Q: What are the target and the starting binder?

A: The target is a GlcNAc-PI de-N-acetylase from the Terrabacteria group, possibly one domain of it: MTVADLLVVVAHPDDETLHCGGLLHRTALRGGTTVTVTLTRGGAGRTLGMCTEEDLPALREQELRRATEALGVTCAEVHDLPDGGLSDHEATGTTLVLEALRRWKPHRVVAFPPNGMNGHPDHRAAHRIALAALDRYQASPDVLLVTSTIQYTEPARPGFLDPRQVEAMRLPATLRMQVGDALEAKLRAMGHYETQARSVAKILRCYPETLLTEAFHRATG

The binder is a nanobody, numbered sequentially along its chain: QVQLVESGGGLVQAGGSLRLSCGASGTSFIINSMGWYRQASGKQRELVASIRSSGSTDYADSVKGRFTISRDNAKNTVYLQMNSLKPEDTAVYYCKALRFIGVDIFVYWGQGTQVTVSS

Predicted starting complex, target first:
């Protein structure tokens, strides 16, 4: 049995790299045990002509495995809750995360903030799932919620919080890190997500700070 | 720089007891988590017990009820009381300390101390 120094709970393959890639890699470089828990295989995403829609979940899981390996992640746990449907499966998601917490007994947990960063309903559901699991777990790991030092400006999408709600709910960044020496690994990991190239390019164009700086709100005292 | 120094290992007969200690030096800061891992010959290193600065603990199933971890936060020292020792507890026991500085997580290992339980 191994204890995780850092455990990250996310919704879709690539979330861990985009929001926590630097933190994951730096922790691994310092000899820390790192675990990711990804609740979906991202099956509702675009194929970009690389596979059928039926094959996309398996391809995205393979991309996740390559990306987390590049970051030095000790174990990448992947689940198959429906992409786009996490809010309908919060009880199951809570059980899955609670089992991971009991297995890995993490010292620090990272999760999505209440606004999901960008209002995405799956990110918001993953936040609620992680917090519900932590409440039931009753140990007291250090909990960080991902946040941003820049304003989210994307147009409203169906099911997403509108941009004013996203901004109004944005948590202050109480902890920040420069990705620095972990940047090469973060970029390599992002490169393994070939099916997500449009999303990655958009983030680089619109939110380049997420490449260079990772920000968190410390939720526990 | 944090340095971990283990003590208390040795040879003991089955059913006996040992108390391991590990002191962290080189820092005035509270260590967020401290714990013990063990590695038997030819096996992978495994968690034995860990304790957070809050006092919250975790134990491997194989040692629950026999081993007790405790810490003195003022001295940055962790202890492992090992009772009802069995030959399968024979291993090198390593102290581990974990410190958070902002978002950064720093991991420190001790050099290890041998515990040998004879039948």
């Amino acid at each position: 049995m191994t204890v995780a120094d850092l455990l990250v709970v996310v919704a879709h393959p690539d979330d861990e790299t985009l929001h926590c890639g630097g933190l994951l890699h730096r922790t691994a470089l310092r000899g820390g045990t790192t675990v990711t828990v990804t609740l979906t295989r991202g099956g509702a995403g675009r194929t970009l002509g690389m596979c059928t829609e039926e094959d996309l979940p398996a391809l995205r899981e393979q991309e996740l495995r390559r990306a987390t390996e590049a970051l030095g992640v000790t174990c990448a746990e992947v689940h198959d809750l429906p992409d786009g449907g996490l809010s309908d499966h919060e009880a199951t998601g809570t059980t899955l995360v609670l089992e991971a917490l009991r297995r890995w007994k993490p010292h620090r947990v990272v999760a999505f903030p209440p606004n999901g960063m960008n209002g995405h309903p799956d990110h918001r559901a993953a936040h609620r799932i992680a917090l519900a699991a932590l409440d039931r777990y009753q140990a007291s790991p250090d909990v960080l919620l991902v946040t941003s030092t820049i304003q989210y400006t994307e147009p409203a999408r169906p099911g997403f919080l509108d941009p004013r709600q996203v901004e109004a709910m944005r948590l202050p960044a109480t902890l920040r890190m420069q990705v620095g020496d972990a940047l090469e690994a973060k970029l390599r990991a992002m490169g393994h997500y070939e099916t997500q190239a449009r999303s990655v390019a958009k983030i680089l164009r619109c939110y380049p700070e997420t490449l260079l700086t990772e920000a968190f709100h410390r939720a526990t005292g | 720089q944090v340095q971990l120094v283990e003590s208390g290992g040795g040879l003991v007969q089955a059913g006996g007891s040992l108390r391991l200690s590990c002191g962290a030096s080189g820092t005035s800061f509270i260590i967020n988590s401290m714990g013990w891992y063990r590695q038997a010959s030819g096996k992978q290193r495994e968690l034995v017990a860990s304790i957070r600065s809050s006092g919250s603990t975790d134990y491997a199933d194989s040692v629950k009820g026999r081993f007790t971890i405790s810490r003195d936060n003022a001295k940055n020292t962790v202890y492992l009381q090992m009772n009802s020792l069995k030959p399968e507890d024979t291993a090198v026991y390593y102290c581990k300390a974990l410190r958070f500085i902002g978002v950064d997580i720093f991991v420190y290992w001790g050099q290890g101390t041998q515990v040998t339980v004879s039948s």

Every structure and binding outcome here is computed, not measured.

Q: Where is the site?

A: It spans the target's N-terminal residues M1 to L6, a helix bearing R26, T27 and R30, the stretches K105 to R108 and A139 to D142, and strand residues including M177 and F216. The nanobody's CDR3 makes most of the starting contacts. Each trial alters the parent sequence, meaning the best design so far.

Q: The first trial is V103→Q. The binder's V103, in CDR3, hydrogen-bonds through its backbone to target R108 and rests against L175, R176, M177 and F216. Would you call the predicted result a stronger or weaker binder?

A: Much weaker, with no reliable placement on the target. A longer, polar glutamine probably suits this largely hydrophobic patch poorly.

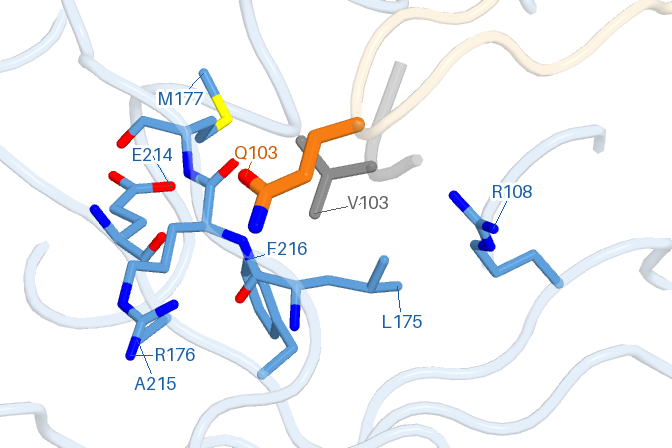
V103→Q overlaid on the parent's pose near R108, M177 and F216, with the old side chain gray, the new one orange and target residues blue. The close-ups each come from a single predicted structure, whose polar contacts are dashed; only those that persist from model to model count as bonds in the text.

Q: The binder's I105 touches target L6, T27 and R108. What is the expected affinity change for I105→V?

A: A decrease. Valine keeps only the contact with T27. It is one carbon smaller and likely fills the space less well.

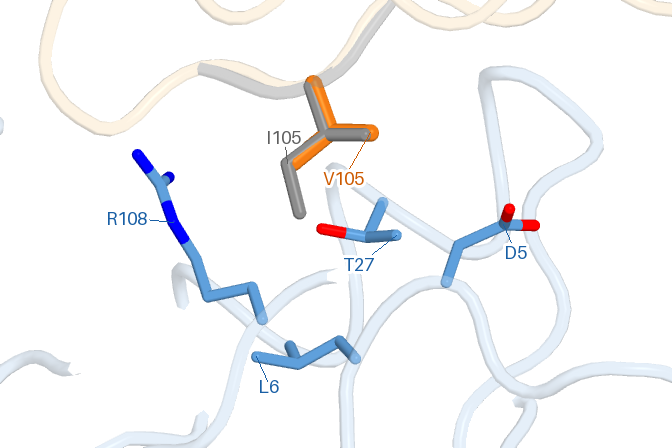
I105→V beside target L6, T27 and R108.

Q: The binder's F100 lies against target H107, R108 and D142. Any predicted binding penalty from F100→T?

A: Yes, a large one, and the complex becomes uncertain. Threonine may be too short and polar to cover that surface.

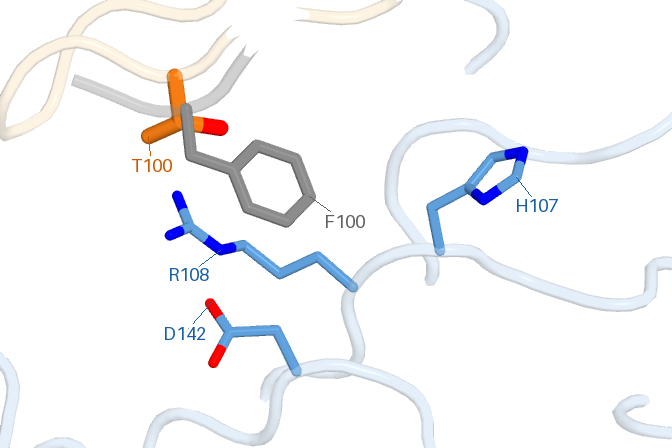
F100→T overlaid on the parent's pose near target H107, R108 and D142.

Q: The binder's D104 forms salt bridges with target R26 and R30. Real talk, is D104→Y bad news for predicted binding?

A: Yes, it suffers badly, and no dependable pose emerges. Tyrosine is bulky and neutral, so the likely cost is the lost negative charge opposite the arginines.

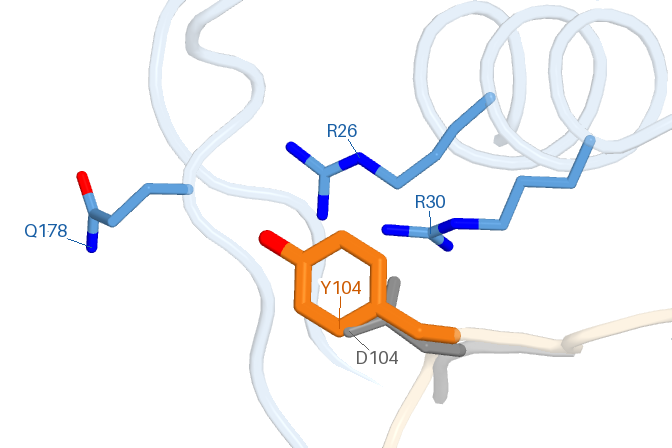
D104→Y overlaid on the parent's pose near target R26 and R30.

Q: The binder's L98 sits against target D5 and H107. If L98→Y were made, would the modelled binder be stronger or weaker?

A: Far weaker, with its position unresolved. A rigid aromatic ring may not fit where leucine does.

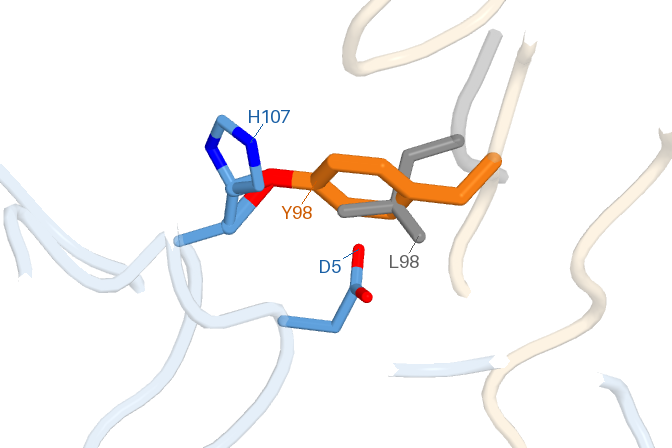
L98→Y with target D5 and H107.

Q: The binder's F106 leans on target R30. What affinity change is expected for F106→P?

A: A large decrease, with no trustworthy docking. Proline removes the aromatic ring and restricts the backbone, and either could unsettle this part of CDR3.

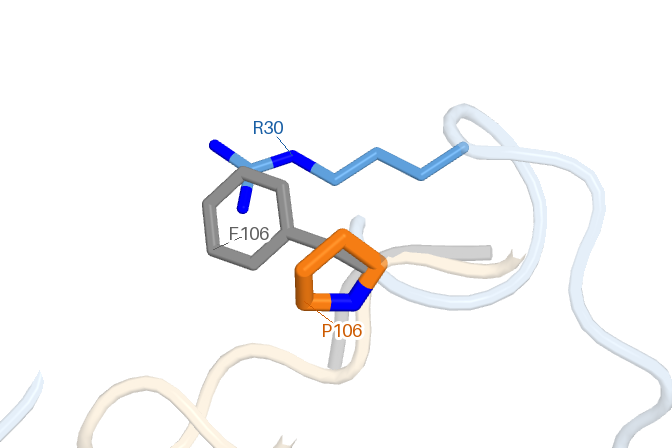
F106→P with target R30.

Q: Next comes S33→D/R52→Y/F106→Y. The binder's S33, in CDR1, hydrogen-bonds to target H107, its R52, in CDR2, bonds to the backbone of P106, and its F106 contacts R30. Any penalty in the prediction?

A: Yes, a heavy one, and the binding mode is unclear. Charge, shape and hydrogen bonding change together, so no single substitution can be blamed.

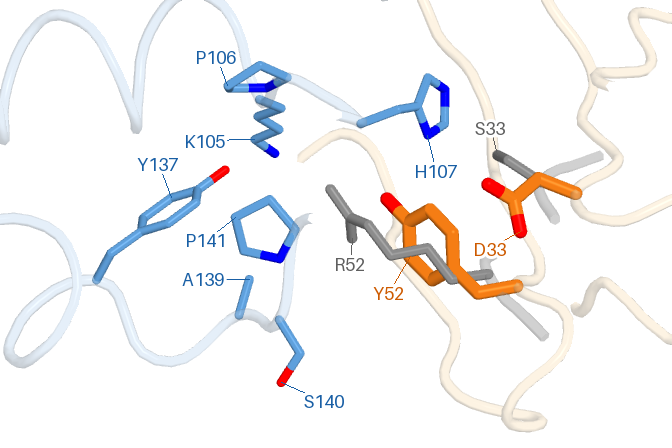
S33→D and R52→Y near target K105, P106 and H107.

Q: F100→K again replaces the ring touching target H107, R108 and D142. Is that bad news for predicted binding?

A: Yes, it falls sharply, leaving no credible pose. Lysine could in principle pair with D142, but burying a positive charge near R108 may cost more.

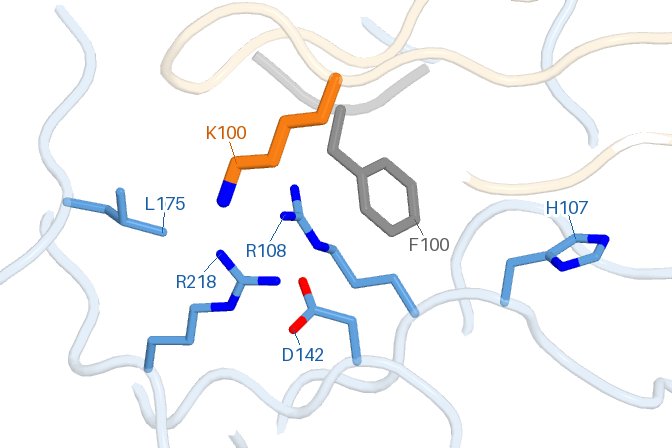
F100→K overlaid on the parent's pose near target H107, R108 and D142.

Q: Consider R52→M/K96→R/G102→A. The binder's R52 bonds to target P106, K96 forms a salt bridge with D5, and the G102 backbone bonds to R108. Stronger or weaker, as predicted?

A: Much weaker, without a settled placement. Methionine cannot make arginine's side-chain hydrogen bond, and alanine may strain a loop shaped around glycine, but this trial cannot separate the causes.

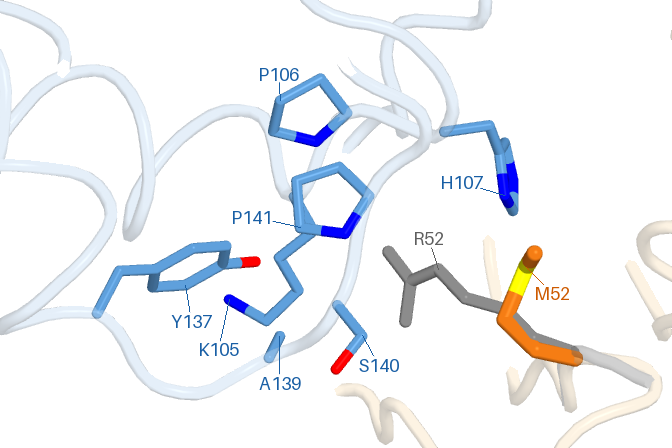
R52→M overlaid on the parent's pose near target P106, H107 and S140.

Q: What is the expected affinity change for K96→R alone, at the binder's salt bridge to target D5?

A: An increase, so this becomes the parent sequence. The bridge persists, while the binder's V103 loses touch with target R176 and its I105 with R108. Arginine's broad charged tip may engage the aspartate better. The previous loss therefore probably involved R52→M, G102→A or the combination.

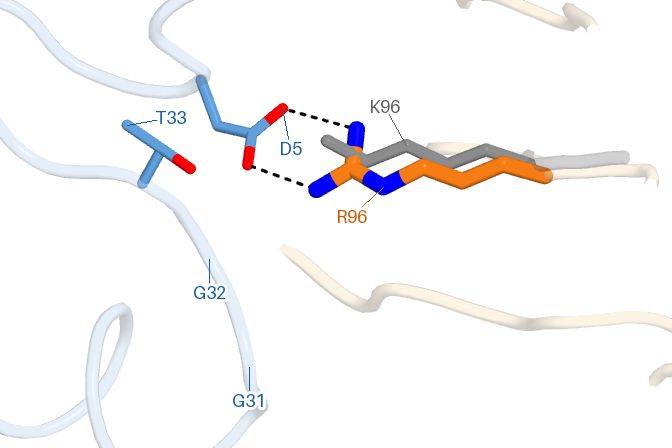
K96→R near target D5, G31 and T33.

Q: Any computed binding penalty from F100→L, where the binder's phenylalanine meets target H107, R108 and D142?

A: None; it's a bonus, and the substitution is carried forward. Leucine touches only D142, so the contacts don't explain the gain. Given threonine and lysine, the position seems to favor a nonpolar side chain of moderate size.

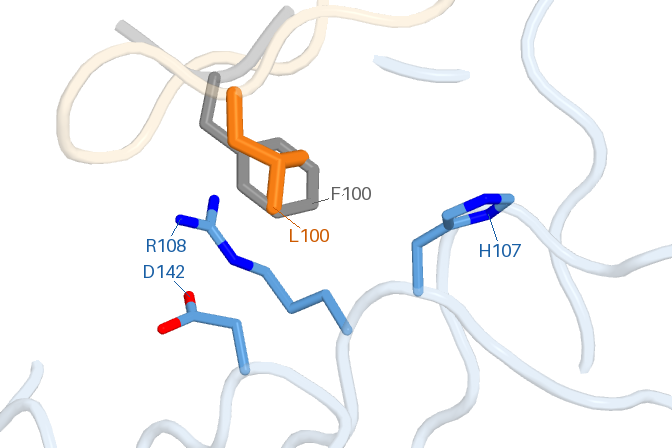
F100→L with target H107, R108 and D142.

Q: The binder's D58, in CDR2, rests against target K105. Real talk, does D58→V hurt predicted binding?

A: No, good news: it rises, and V58 joins the parent sequence. Valine also touches K105. The aspartate made no salt bridge there, so a nonpolar neighbor may better suit the lysine's hydrocarbon stem.

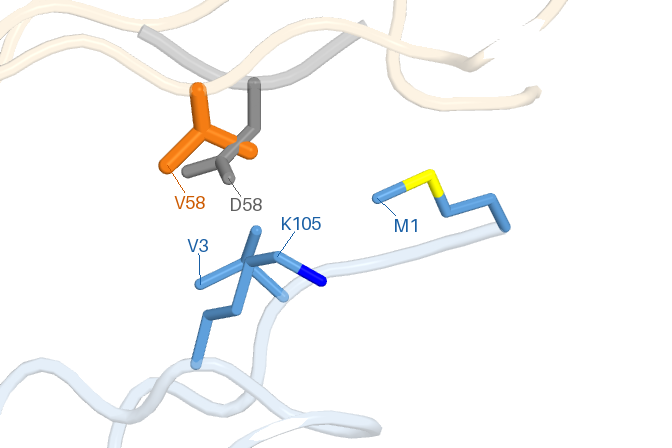
D58→V near target M1, V3 and K105.

Q: The binder's S33 touches and hydrogen-bonds to target H107. If S33→A were made, would the prediction be stronger or weaker?

A: Neither; comparable to before, so the parent sequence stays. Alanine only grazes H107, and the binder's R52 loses contact with that histidine too. The serine's hydrogen bond apparently adds little.

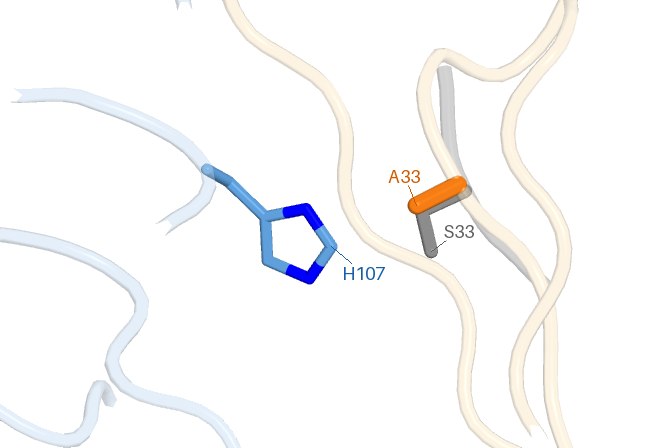
S33→A with target H107.

Q: Now take S33→A/S54→D/S56→W. The binder's S33 bonds to target H107, while S54 and S56, in CDR2, make no lasting contact. What is the expected affinity change?

A: An increase, and all three are kept. W56 lies against target K105 and A139, D54 makes no lasting contact, and A33 just brushes H107. The binder's R52 gives up its bond to P106. Extra surface buried by tryptophan is a plausible reason, though S56→W is not tested alone.

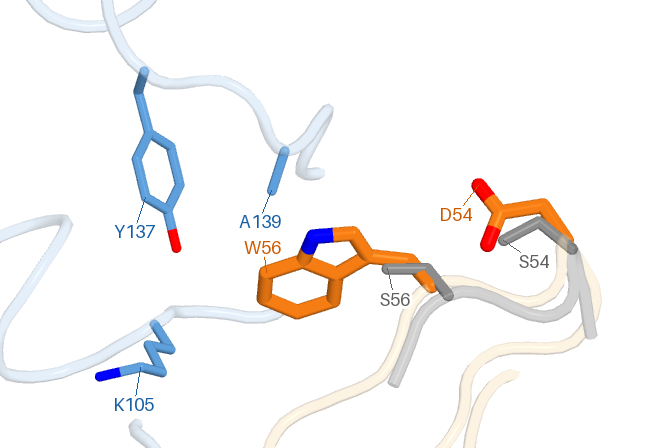
S54→D and S56→W near target K105, Y137 and A139.

Q: The binder's V103 now contacts target M177 and F216 and keeps its backbone bond to R108. Any predicted penalty from V103→S?

A: Yes, a severe one. The nanobody adopts a different pose, in which S103 has no consistent partner. With both a longer and a smaller polar residue faring badly, valine's hydrophobic fit probably helps anchor the loop.

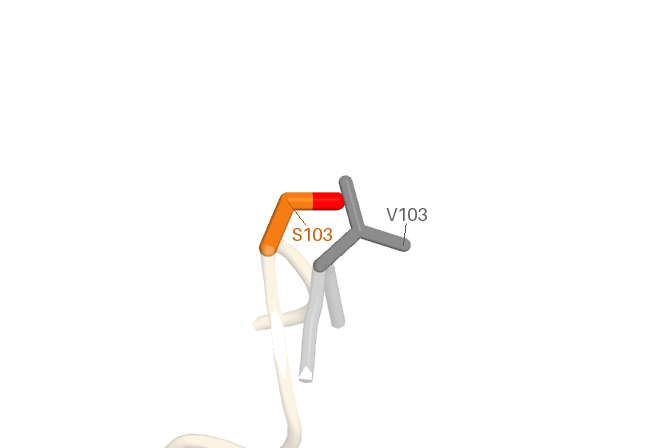
V103→S, with the earlier binder overlaid on the variant's pose and no target residue near enough to draw.

Q: In the parent sequence, R52 touches target H107 and bonds to the backbone of S140, V58 meets K105, and L100 meets D142. Is R52→S/V58→D/L100→W bad news for modelled binding?

A: Yes, it drops steeply, and the pose cannot be pinned down. The trial shortens residue 52, reverses a favorable substitution and adds bulk at 100, any of which could contribute.

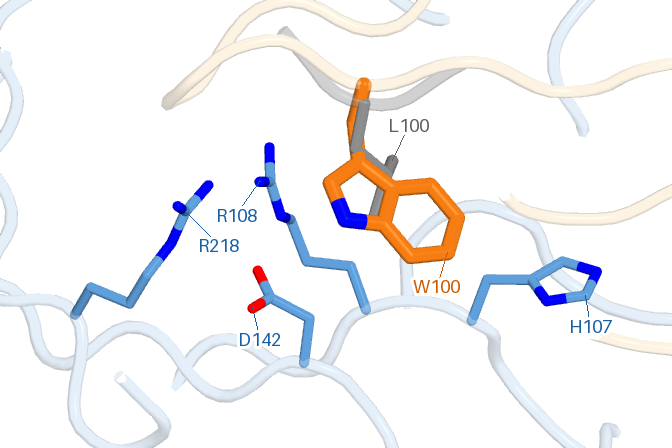
L100→W overlaid on the parent's pose near target H107, R108 and D142.

Q: With only R52→S, replacing the arginine that meets target H107 and S140, is the predicted binder stronger or weaker?

A: Weaker, though less so than with the triple substitution. Serine holds no stable contact, likely because it cannot reach that far. The other two substitutions, singly or together, seem to account for the rest of that larger drop.

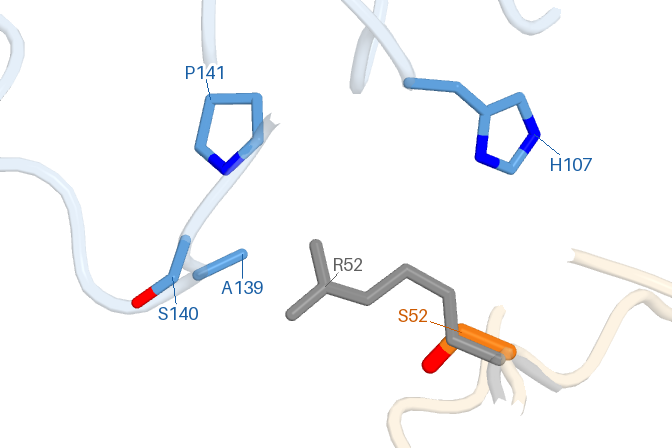
R52→S near target H107, A139 and S140.

Q: The binder's V107 sits against target G31. What is the expected affinity change for V107→N?

A: A large decrease, with no convincing pose. Glycine lets a nonpolar group approach the backbone closely, and asparagine may bury polar atoms there without partners.

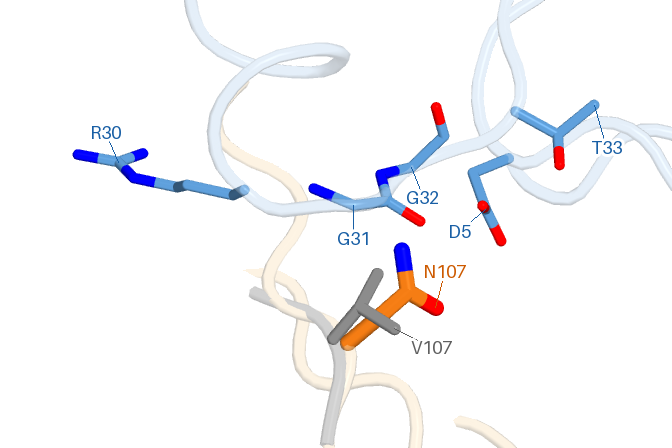
V107→N overlaid on the parent's pose near target R30, G31 and G32.

Q: Which design is best overall?

A: The one carrying S33→A/S54→D/S56→W/D58→V/K96→R/F100→L. It is predicted to bind far better than the start, with a confidently modelled interface. Its sequence is: QVQLVESGGGLVQAGGSLRLSCGASGTSFIINAMGWYRQASGKQRELVASIRSDGWTVYADSVKGRFTISRDNAKNTVYLQMNSLKPEDTAVYYCRALRLIGVDIFVYWGQGTQVTVSS

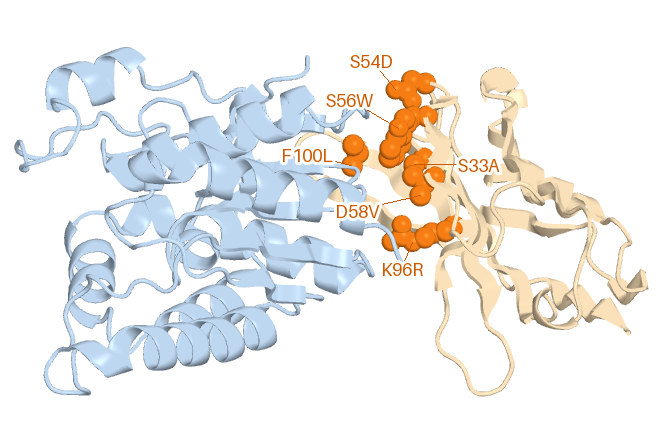
The final complex, with the target pale blue, the binder pale orange and side chains that differ from the start as orange spheres.

Q: What does this target want from a binder?

A: The predictions favor a CDR3 that combines matched charges with closely fitted nonpolar side chains. The charges are binder R96 opposite target D5, and binder D104 opposite R26 and R30. The nonpolar set is L98 against target D5 and H107, L100 against D142, V103 against M177 and F216, I105 against D5 and T27, F106 against R30, and V107 against G31. The binder's backbone at G102 and V103 bonds to target R108.

In CDR2, they favor a long hydrogen-bond donor, R52, reaching the target's S140 backbone, and nonpolar cover for K105 from V58 and probably W56. Position 33 tolerates serine or alanine. Framework residues Y37 and L47 bond to target T2 and M1, though neither is varied.

They argue against polar replacements at binder positions 100, 103 and 107, tyrosine at 98 or 104, proline at 106, and shortening R52 or I105.